The target is a restriction endonuclease from Paracoccaceae.

Target sequence: MAQQIAVWGIHMGEHVAARPIELGYVAIGWPELGDLGQYPDREALKTALACTYPDKKPGALPVDAGTLFRFCREIRPGDIVIYPSKHDRMVNIGRLRGDYAHVPGDPDEYRNQRHVAWLGRFPRSNFSQSALNEIGSFITLFAVREHAAEFLDKVGLAVPQQPEAAPPFRKFPNSGRGQFRWPAPCAFSPMSFSR

Starting nanobody, numbered sequentially along the chain: QVQLVESGGGLVQPGGSLRLSCVDSRSISGVYTANWYRQAPGKERELVAALFIAGTTYYADSVKGRFTISRDNAKNTVYLQMRDLKPEDTAVYYCNLEGEDVRGDDPWGQGTQVTVSS

Predicted structure:
């Protein structure tokens, strides 16, 4: 039973310093959305984003919803993450452990987290410029495909197997409780001011 | 069931050296990240050093150049060589292991006390 393992790139703000390495996590922003597990799909995420961040440009909503959905729903335990850390200019490579976690009260306002077992840290000079360009994406969370082999080789792993005939996709069943409802235009935290 | 046992602490003068040891009785043959943490009284536990699966390392800024993490696979032992010790290095030191077959969520051991005092 071969498990498909994806490789992801992620960016975090420089202000986190070494905490992701020291505490074993990667994170995304949007703290005012609360626990992302409450949103069943991208459309719910887009609606919540529009309600919670009314000053956001409409064109950014699909991109942000995609980032949130990938982080909360598409990343799986065992996937690999490539984190280029800004404060020390290192390339950190780790294995994701467990499911999405909501961490209220995080001092960096990075409340949306995934646990990471870090496998290695490398100077940028250890990688080809084309690999560095791929992980230099301006998108917060993205698939690493073209240079995945180069990154995985640094930590003694093989390239993820390409899907040929995908096994049946399994989602965690949502409980019947908490089905999303739309009784009012902005049902999520309508009075919350976000920055 | 013995998990991780830290040893090698003690009382040392500033500028002195100690080598801490961490023995895992589980005889895990494999690839894992080894970590050393420390906790001073009234402070939170902090990561001091890591030897990652890939063989690269991490050191907290406060100990860079003074501490060296290493591993002897034949003895299933991880070491923390501490040199040029300072009073601020006073703490209880803990190790843990993290990897595919080794969970980093094991309970903390008792640790080993390091006291740097003139």
């Amino acid at each position: 039973m071969a498990q498909q393992i994806a490789v992801w790139g992620i960016h975090m703000g420089e202000h986190v310093a070494a905490r992701p390495i020291e505490l074993g996590y990667v994170a995304i922003g949007w703290p005012e959305l609360g626990d992302l597990g409450q949103y069943p799909d991208r459309e719910a995420l887009k609606t919540a984003l529009a309600c919670t961040y009314p000053d956001k440009k409409p064109g950014a909503l699909p991109v942000d919803a995609g980032t949130l959905f990938r982080f909360c729903r598409e990343i799986r335990p065992g996937d690999i993450v490539i984190y280029p850390s800004k404060h020390d200019r290192m390339v950190n490579i780790g294995r994701l452990r467990g499911d999405y976690a909501h961490v209220p009260g995080d001092p960096d306002e990075y409340r949306n987290q995934r646990h990471v077992a870090w496998l290695g840290r490398f100077p940028r000079s250890n990688f080809s410029q084309s690999a560095l360009n791929e992980i230099g994406s301006f998108i917060t969370l993205f698939a690493v495909r073209e240079h995945a082999a180069e990154f995985l080789d640094k930590v003694g792993l093989a390239v993820p197997q390409q899907p040929e005939a995908a096994p049946p996709f399994r989602k965690f069943p949502n409980s019947g409780r908490g089905q999303f409802r739309w009784p009012a235009p902005c049902a999520f935290s309508p009075m919350s001011f976000s920055r | 069931q013995v998990q991780l046992v830290e040893s090698g602490g003690g009382l040392v003068q500033p500028g002195g050296s100690l080598r801490l040891s961490c023995v895992d009785s589980r005889s895990i043959s494999g690839v894992y990240t080894a970590n050393w943490y420390r906790q001073a009284p009234g402070k939170e536990r902090e990561l001091v050093a890591a030897l990652f699966i890939a063989g690269t390392t991490y050191y907290a800024d406060s100990v860079k150049g003074r501490f060296t993490i290493s591993r002897d696979n034949a003895k299933n032992t991880v070491y923390l060589q501490m040199r040029d010790l300072k009073p601020e290095d006073t703490a209880v030191y803990y190790c843990n292991l993290e990897g595919e077959d080794v969970r980093g969520d094991d309970p903390w051991g008792q640790g080993t006390q390091v006291t740097v005092s003139s």

All structures and outcomes here come from computational predictions, and none from measurement.

## Variant 1: E98M

Would passing over E98M mean missing a better binder? No, it is predicted to bind about the same. In the binder's CDR3, methionine rests against target A117 just as glutamate does, so the charge seems dispensable. Binder D101 and D106 pick up contacts with target R97, but without a net benefit. The starting design remains the parent sequence.

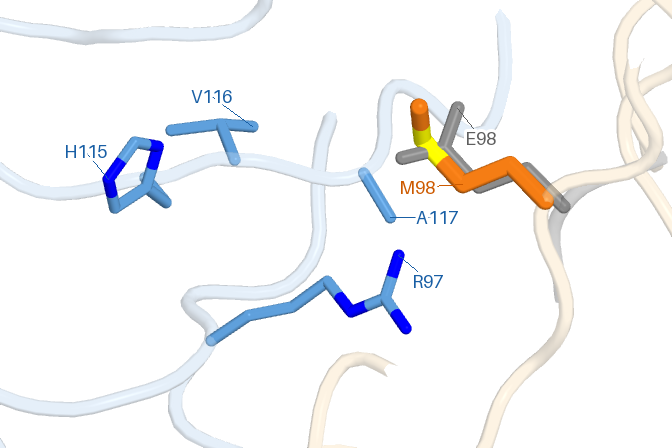
E98M beside target R97, H115, V116 and A117, with the old side chain gray, the new one orange and the target's residues blue. Dashes in these pictures mark polar contacts in a single prediction; only those that persist from model to model count as bonds in the text.

## Variant 2: Y32E/V102P

Does Y32E/V102P make the binder stick better? Yes, predicted binding improves greatly. In CDR1, Y32 has no steady contact, whereas glutamate forms a salt bridge with target R95 and lies against L119. In CDR3, V102 only grazes target R97, whereas proline nestles against P77 and G78 and makes a backbone hydrogen bond with G98.

Nearby, binder R103 meets target P77, and the backbones of binder D101 and G104 hydrogen-bond to target R97. Charge pairing and a stiffer loop may both help, though their shares cannot be separated. This variant becomes the parent sequence.

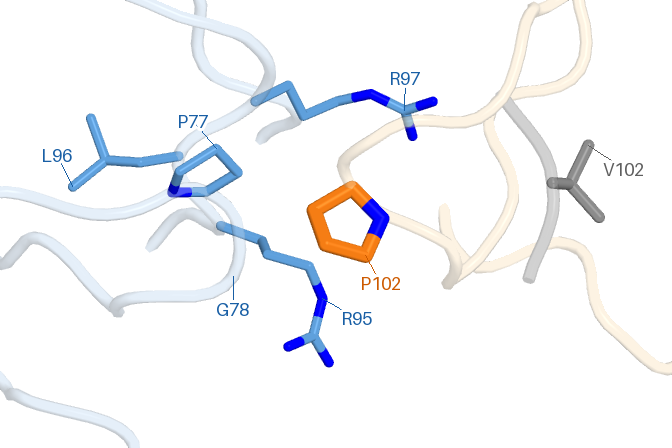
V102P near target P77, G78, R95 and R97, with the old binder laid onto the new pose.

## Variant 3: D101N/D106E

Does D101N/D106E compromise binding? Yes, severely, according to the prediction. In the parent's CDR3, D101 hydrogen-bonds to target R97 through its backbone, and D106 forms a salt bridge with the same arginine. Neither replacement keeps a steady contact.

The pose shifts: binder E32 pairs with target R97, while binder I53, E98 and P102 lose contacts with target L119, A117 and P77, respectively. Glutamate preserves the charge at 106, so an acid there is not enough by itself, but either change could be responsible.

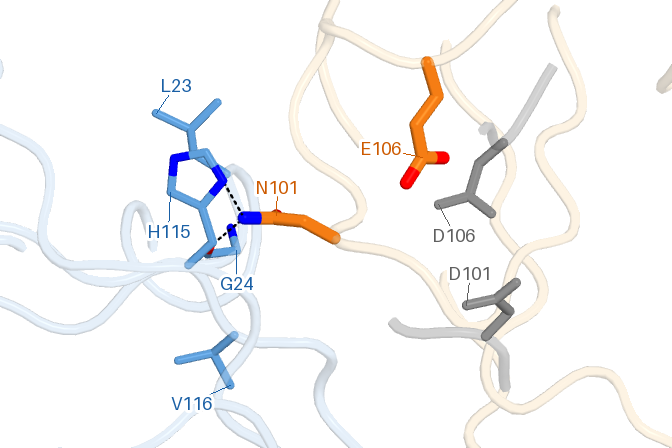
D101N/D106E with target L23, G24, H115 and V116, the old binder laid onto the new pose.

## Variant 4: A54P/G99S

Is the A54P/G99S variant a stronger binder? No, it is predicted to be much weaker, and no reliable pose emerges. In the parent, A54 in CDR2 makes a backbone hydrogen bond with target L119 and fits against F122 and V155. The backbone of G99 in CDR3 bonds to target R97. Proline lacks an amide hydrogen to donate, and serine allows fewer backbone shapes than glycine, so either could disrupt this arrangement.

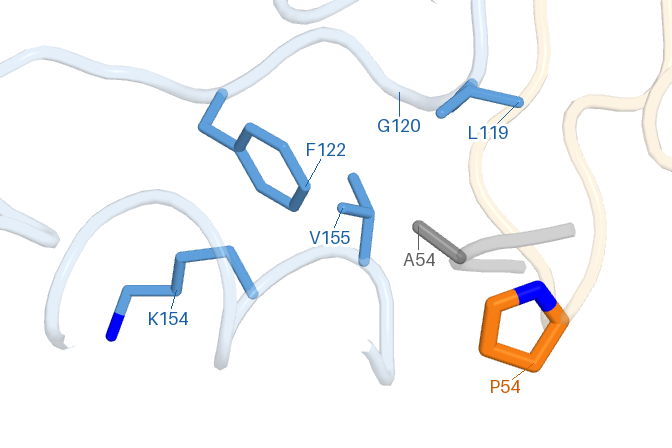
A54P near target L119, F122 and V155, with the variant laid onto the earlier design's pose.

## Variant 5: R103N

Does R103N make this a better or a worse binder? A far worse one, by prediction. R103 in CDR3 lies against target P77, while asparagine only brushes P77 and G98. Arginine's long side chain probably covers surface that the shorter amide cannot, although that contact alone hardly explains so large a loss.

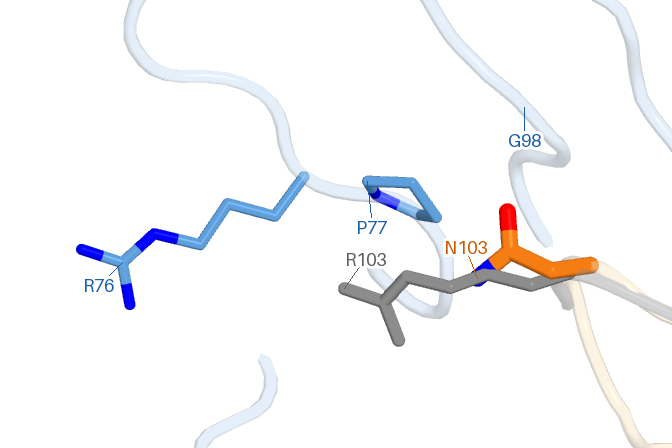
R103N beside target R76, P77 and G98.

## Variant 6: A54F/Y58K

Would setting A54F/Y58K aside cost us a better binder? No, predicted binding falls sharply, and the complex cannot be modelled with confidence. Both changes are in CDR2. Phenylalanine may be too bulky for alanine's place beside target F122 and V155. Lysine removes the Y58 ring, which sits against target I21, E22 and R121 and hydrogen-bonds to E22 through its hydroxyl. The pairing leaves open which change matters more.

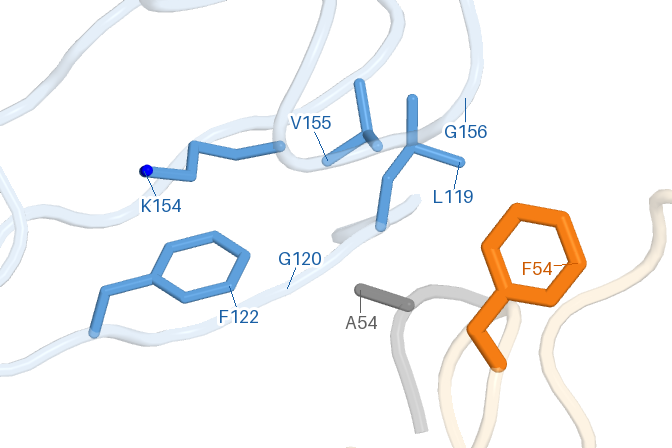
A54F near target L119, F122, K154 and V155, with the variant laid onto the earlier design's pose.

## Variant 7: E98I

Does E98I help the binder hold on to the target? Yes, it improves predicted binding. Isoleucine keeps this CDR3 position's contact with target A117 and also presses against R97, while binder E32 settles more closely against target R95. Since methionine brings no gain here, the benefit probably comes from the fit of a branched side chain more than from removing the charge. This variant is the new parent sequence.

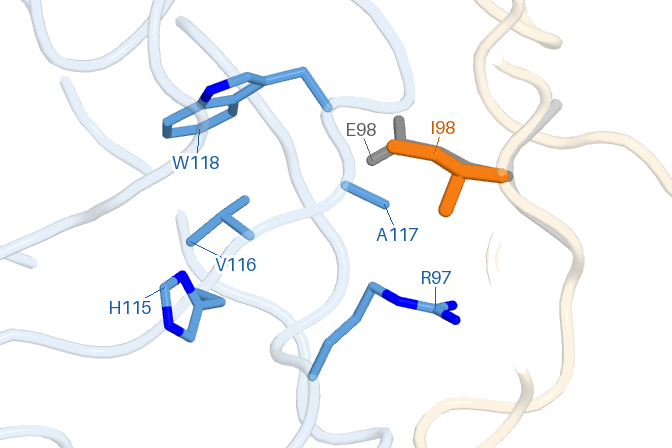
E98I among target R97, V116, A117 and W118.

## Variant 8: P102I

Is binding harmed by P102I? Yes, it is predicted to weaken. Isoleucine still touches target P77 and G78 and even reaches R95, but the backbone hydrogen bond to target G98 disappears. Elsewhere in CDR3, I98 leaves target A117, and R103 loses its contact with target P77 along with the salt bridge to target D99 that it makes in the current parent. Proline's ring probably holds the loop in a shape that serves its neighbors.

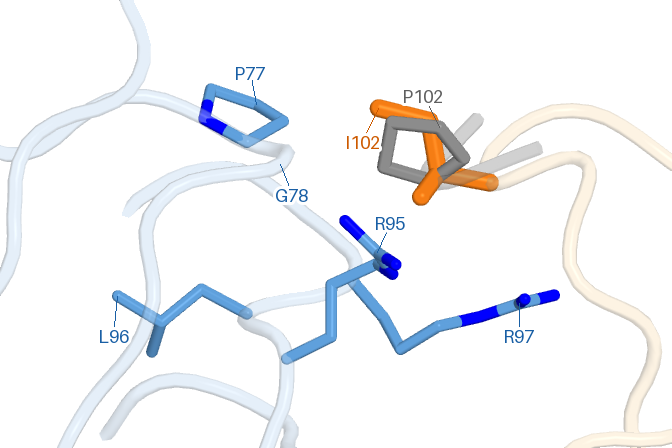
P102I beside target P77, G78, R95 and R97.

## Variant 9: P102W/R103N

Does the P102W/R103N variant bind more strongly? No, it is expected to be far weaker. Tryptophan lies against target R97, giving up proline's contacts with P77, G78 and G98. Asparagine has no steady partner, whereas R103 engages target P77 and D99.

Binder I98 and D101 also lose contacts with target R97, and binder E32 no longer nestles against target R95. R103N is already very damaging alone in an earlier parent, so tryptophan's own effect is uncertain.

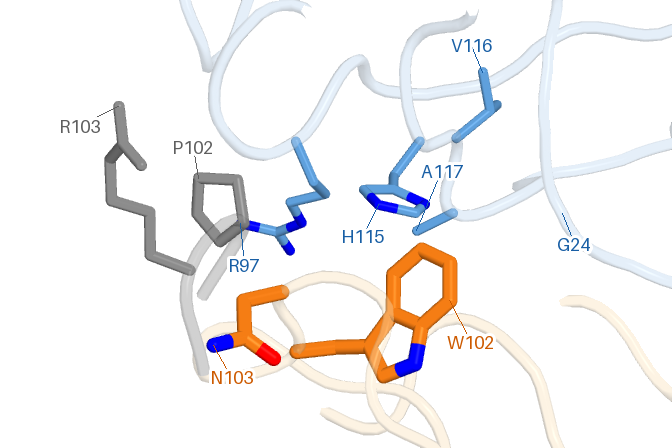
P102W/R103N with target G24, R97, H115 and A117, the old binder laid onto the new pose.

## Variant 10: E32D/T33Q

Is the binder better or worse with E32D/T33Q? Better, the prediction says. In CDR1, aspartate keeps the salt bridge to target R95 and the contact with L119, though it lies less closely along R95. Glutamine hydrogen-bonds to the backbone of target W118, as threonine does. These similar contacts do not explain the gain, and neither change is tested alone. The two are carried forward together in the parent sequence.

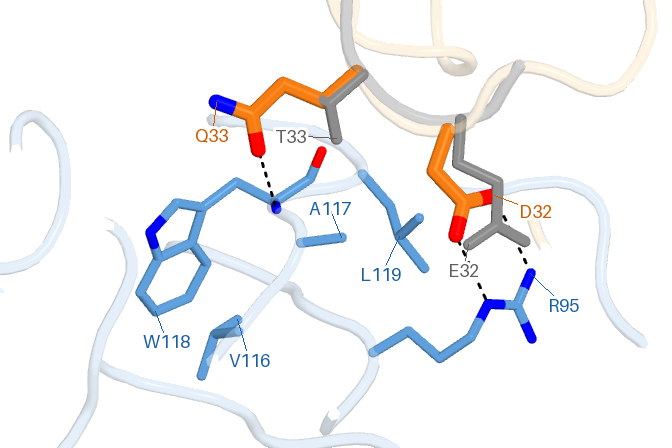
E32D/T33Q beside target R95, A117, W118 and L119.

## Variant 11: Y58R

Would leaving out Y58R mean overlooking a better binder? No, predicted binding declines. Tyrosine at this CDR2 position covers target A18, I21, E22 and R121. Arginine gains a salt bridge with E22 but gives up that packing and puts a positive charge near target R121. Binder T56 also stops leaning on R121. The new ion pair apparently cannot make up for the lost ring and the likely repulsion.

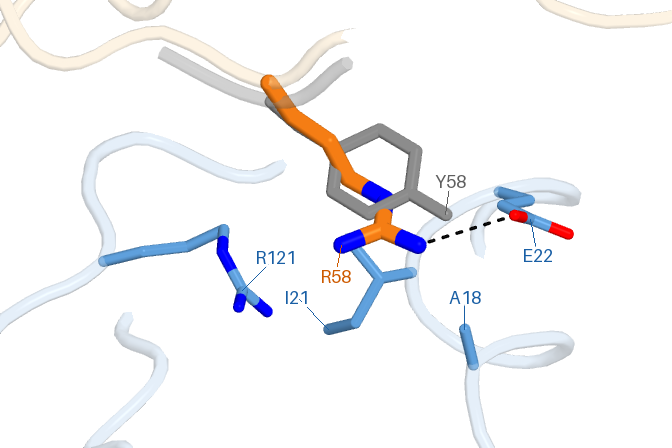
Y58R facing target A18, I21, E22 and R121.

## Variant 12: T56Y/E100Q

Does T56Y/E100Q tighten the binder's grip? No, it makes predicted binding worse. T56 in CDR2 sits against target R121 and F122 and hydrogen-bonds to the R121 backbone. Tyrosine retains a backbone bond to R121 but lies against target M90 and P123 instead. Binder Y58 loses its contacts with target A18 and R121, while binder Q33 gains one with target W118.

In CDR3, position 100 only skims target R95 as either glutamate or glutamine. Disturbed CDR2 packing therefore seems the likelier cause, though the lost charge may contribute.

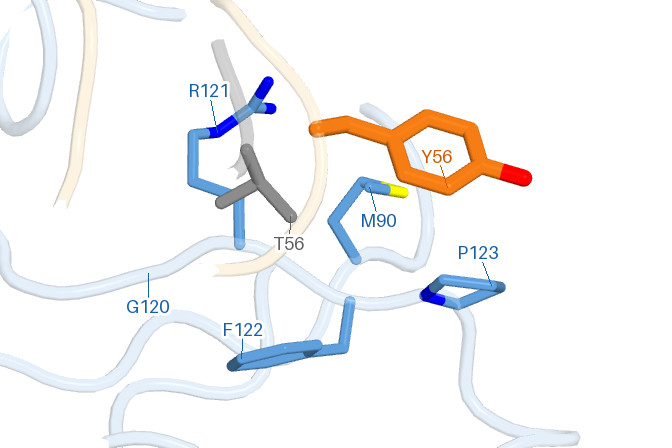
T56Y near target M90, R121, F122 and P123.

## Variant 13: D32N/Y58K

Does binding suffer with D32N/Y58K? Yes, it is predicted to suffer badly, leaving no dependable pose. Asparagine in CDR1 lacks the charge that pairs D32 with target R95. Lysine in CDR2 removes the ring from the patch around target I21 and, like arginine, could bring a positive charge close to target R121. Both changes plausibly hurt, but neither is isolated.

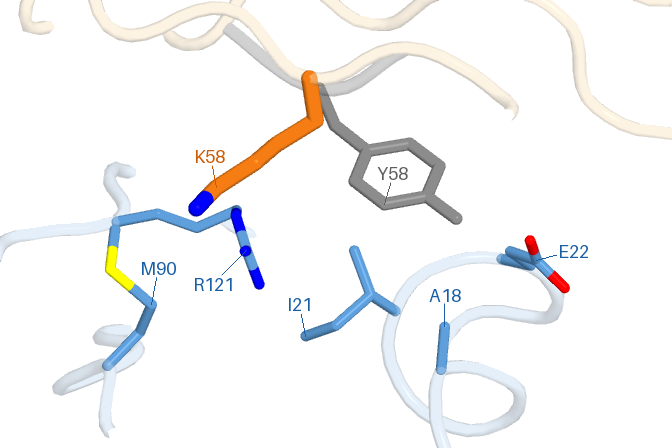
Y58K near target A18, I21, E22 and R121, with the variant laid onto the earlier design's pose.

## Variant 14: Y58F

Is the Y58F variant a stronger binder? No, it is modelled to bind about as well. Phenylalanine loses the hydrogen bond to target E22 but still covers A18, I21, E22 and R121. The ring thus appears to do most of the work at this CDR2 position, with little help from the hydroxyl. The parent sequence keeps Y58.

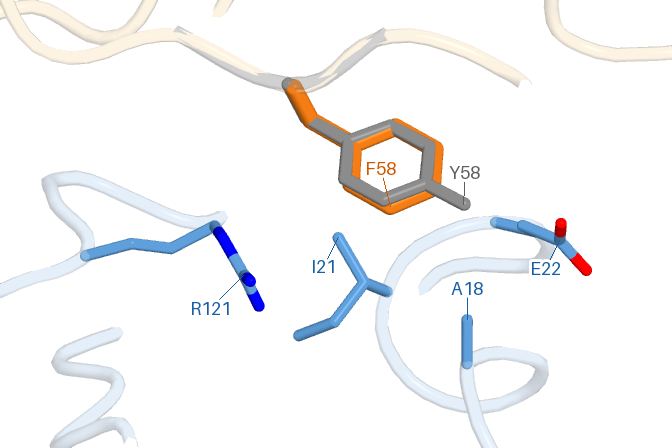
Y58F against target A18, I21, E22 and R121.

## Variant 15: Y58W/I98L

Does Y58W/I98L give a better or a worse binder? Neither, as predicted binding stays comparable. Tryptophan in CDR2 rests on target I21, E22 and R121, without tyrosine's A18 contact or hydrogen bond. Leucine in CDR3 keeps target A117 but loses R97. Another aromatic and another branched side chain seem acceptable together, although opposing effects could be cancelling. The parent sequence is unchanged.

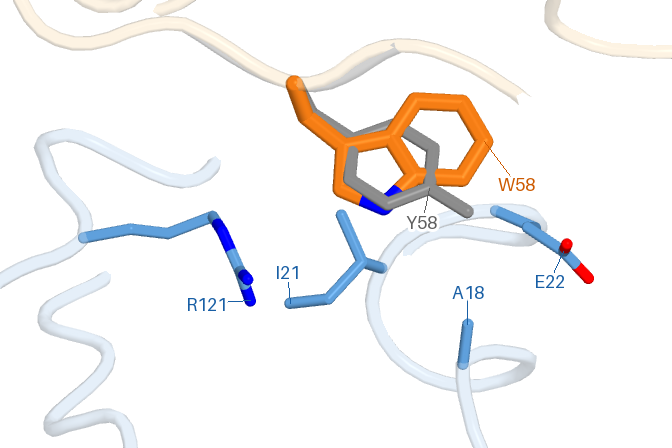
Y58W against target A18, I21, E22 and R121.

## What the predictions favor

The best design is variant 10, which carries Y32D/T33Q/E98I/V102P relative to the start. It has a confidently modelled interface and is predicted to bind far better than the starting nanobody.

Final sequence: QVQLVESGGGLVQPGGSLRLSCVDSRSISGVDQANWYRQAPGKERELVAALFIAGTTYYADSVKGRFTISRDNAKNTVYLQMRDLKPEDTAVYYCNLIGEDPRGDDPWGQGTQVTVSS

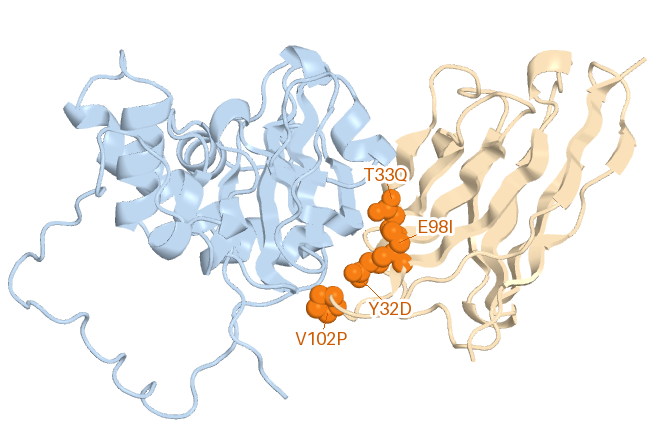
The final complex, with the target pale blue, the binder pale orange and the side chains that differ from the start as orange spheres.

In CDR1, the predictions favor an acid at 32 facing target R95 and a hydrogen-bonding side chain at 33 for the backbone of target W118. The best combination tried is D32 with Q33.

In CDR2, they favor small residues, A54 and T56, whose hydrogen bonds and close fit follow the target strand from L119 to F122. Binder F52 and I53 also line this strand, and framework L47 touches target E22, but none of these is varied. Position 58 suits an aromatic ring over target I21, E22 and R121, with the hydroxyl optional.

In CDR3, they favor a branched hydrophobic residue at 98 beside target A117, proline at 102 against target P77 and G78, and arginine at 103 reaching target P77 and D99. Binder G99, D101, G104 and D106 surround target R97 with backbone hydrogen bonds and a salt bridge, and are best left in place.

The predictions argue against a positive charge at 58, replacing P102 or shortening R103. Proline at 54, bulky rings at 54 or 56 and a neutral amide at 32 also look risky, though that evidence comes only from paired changes.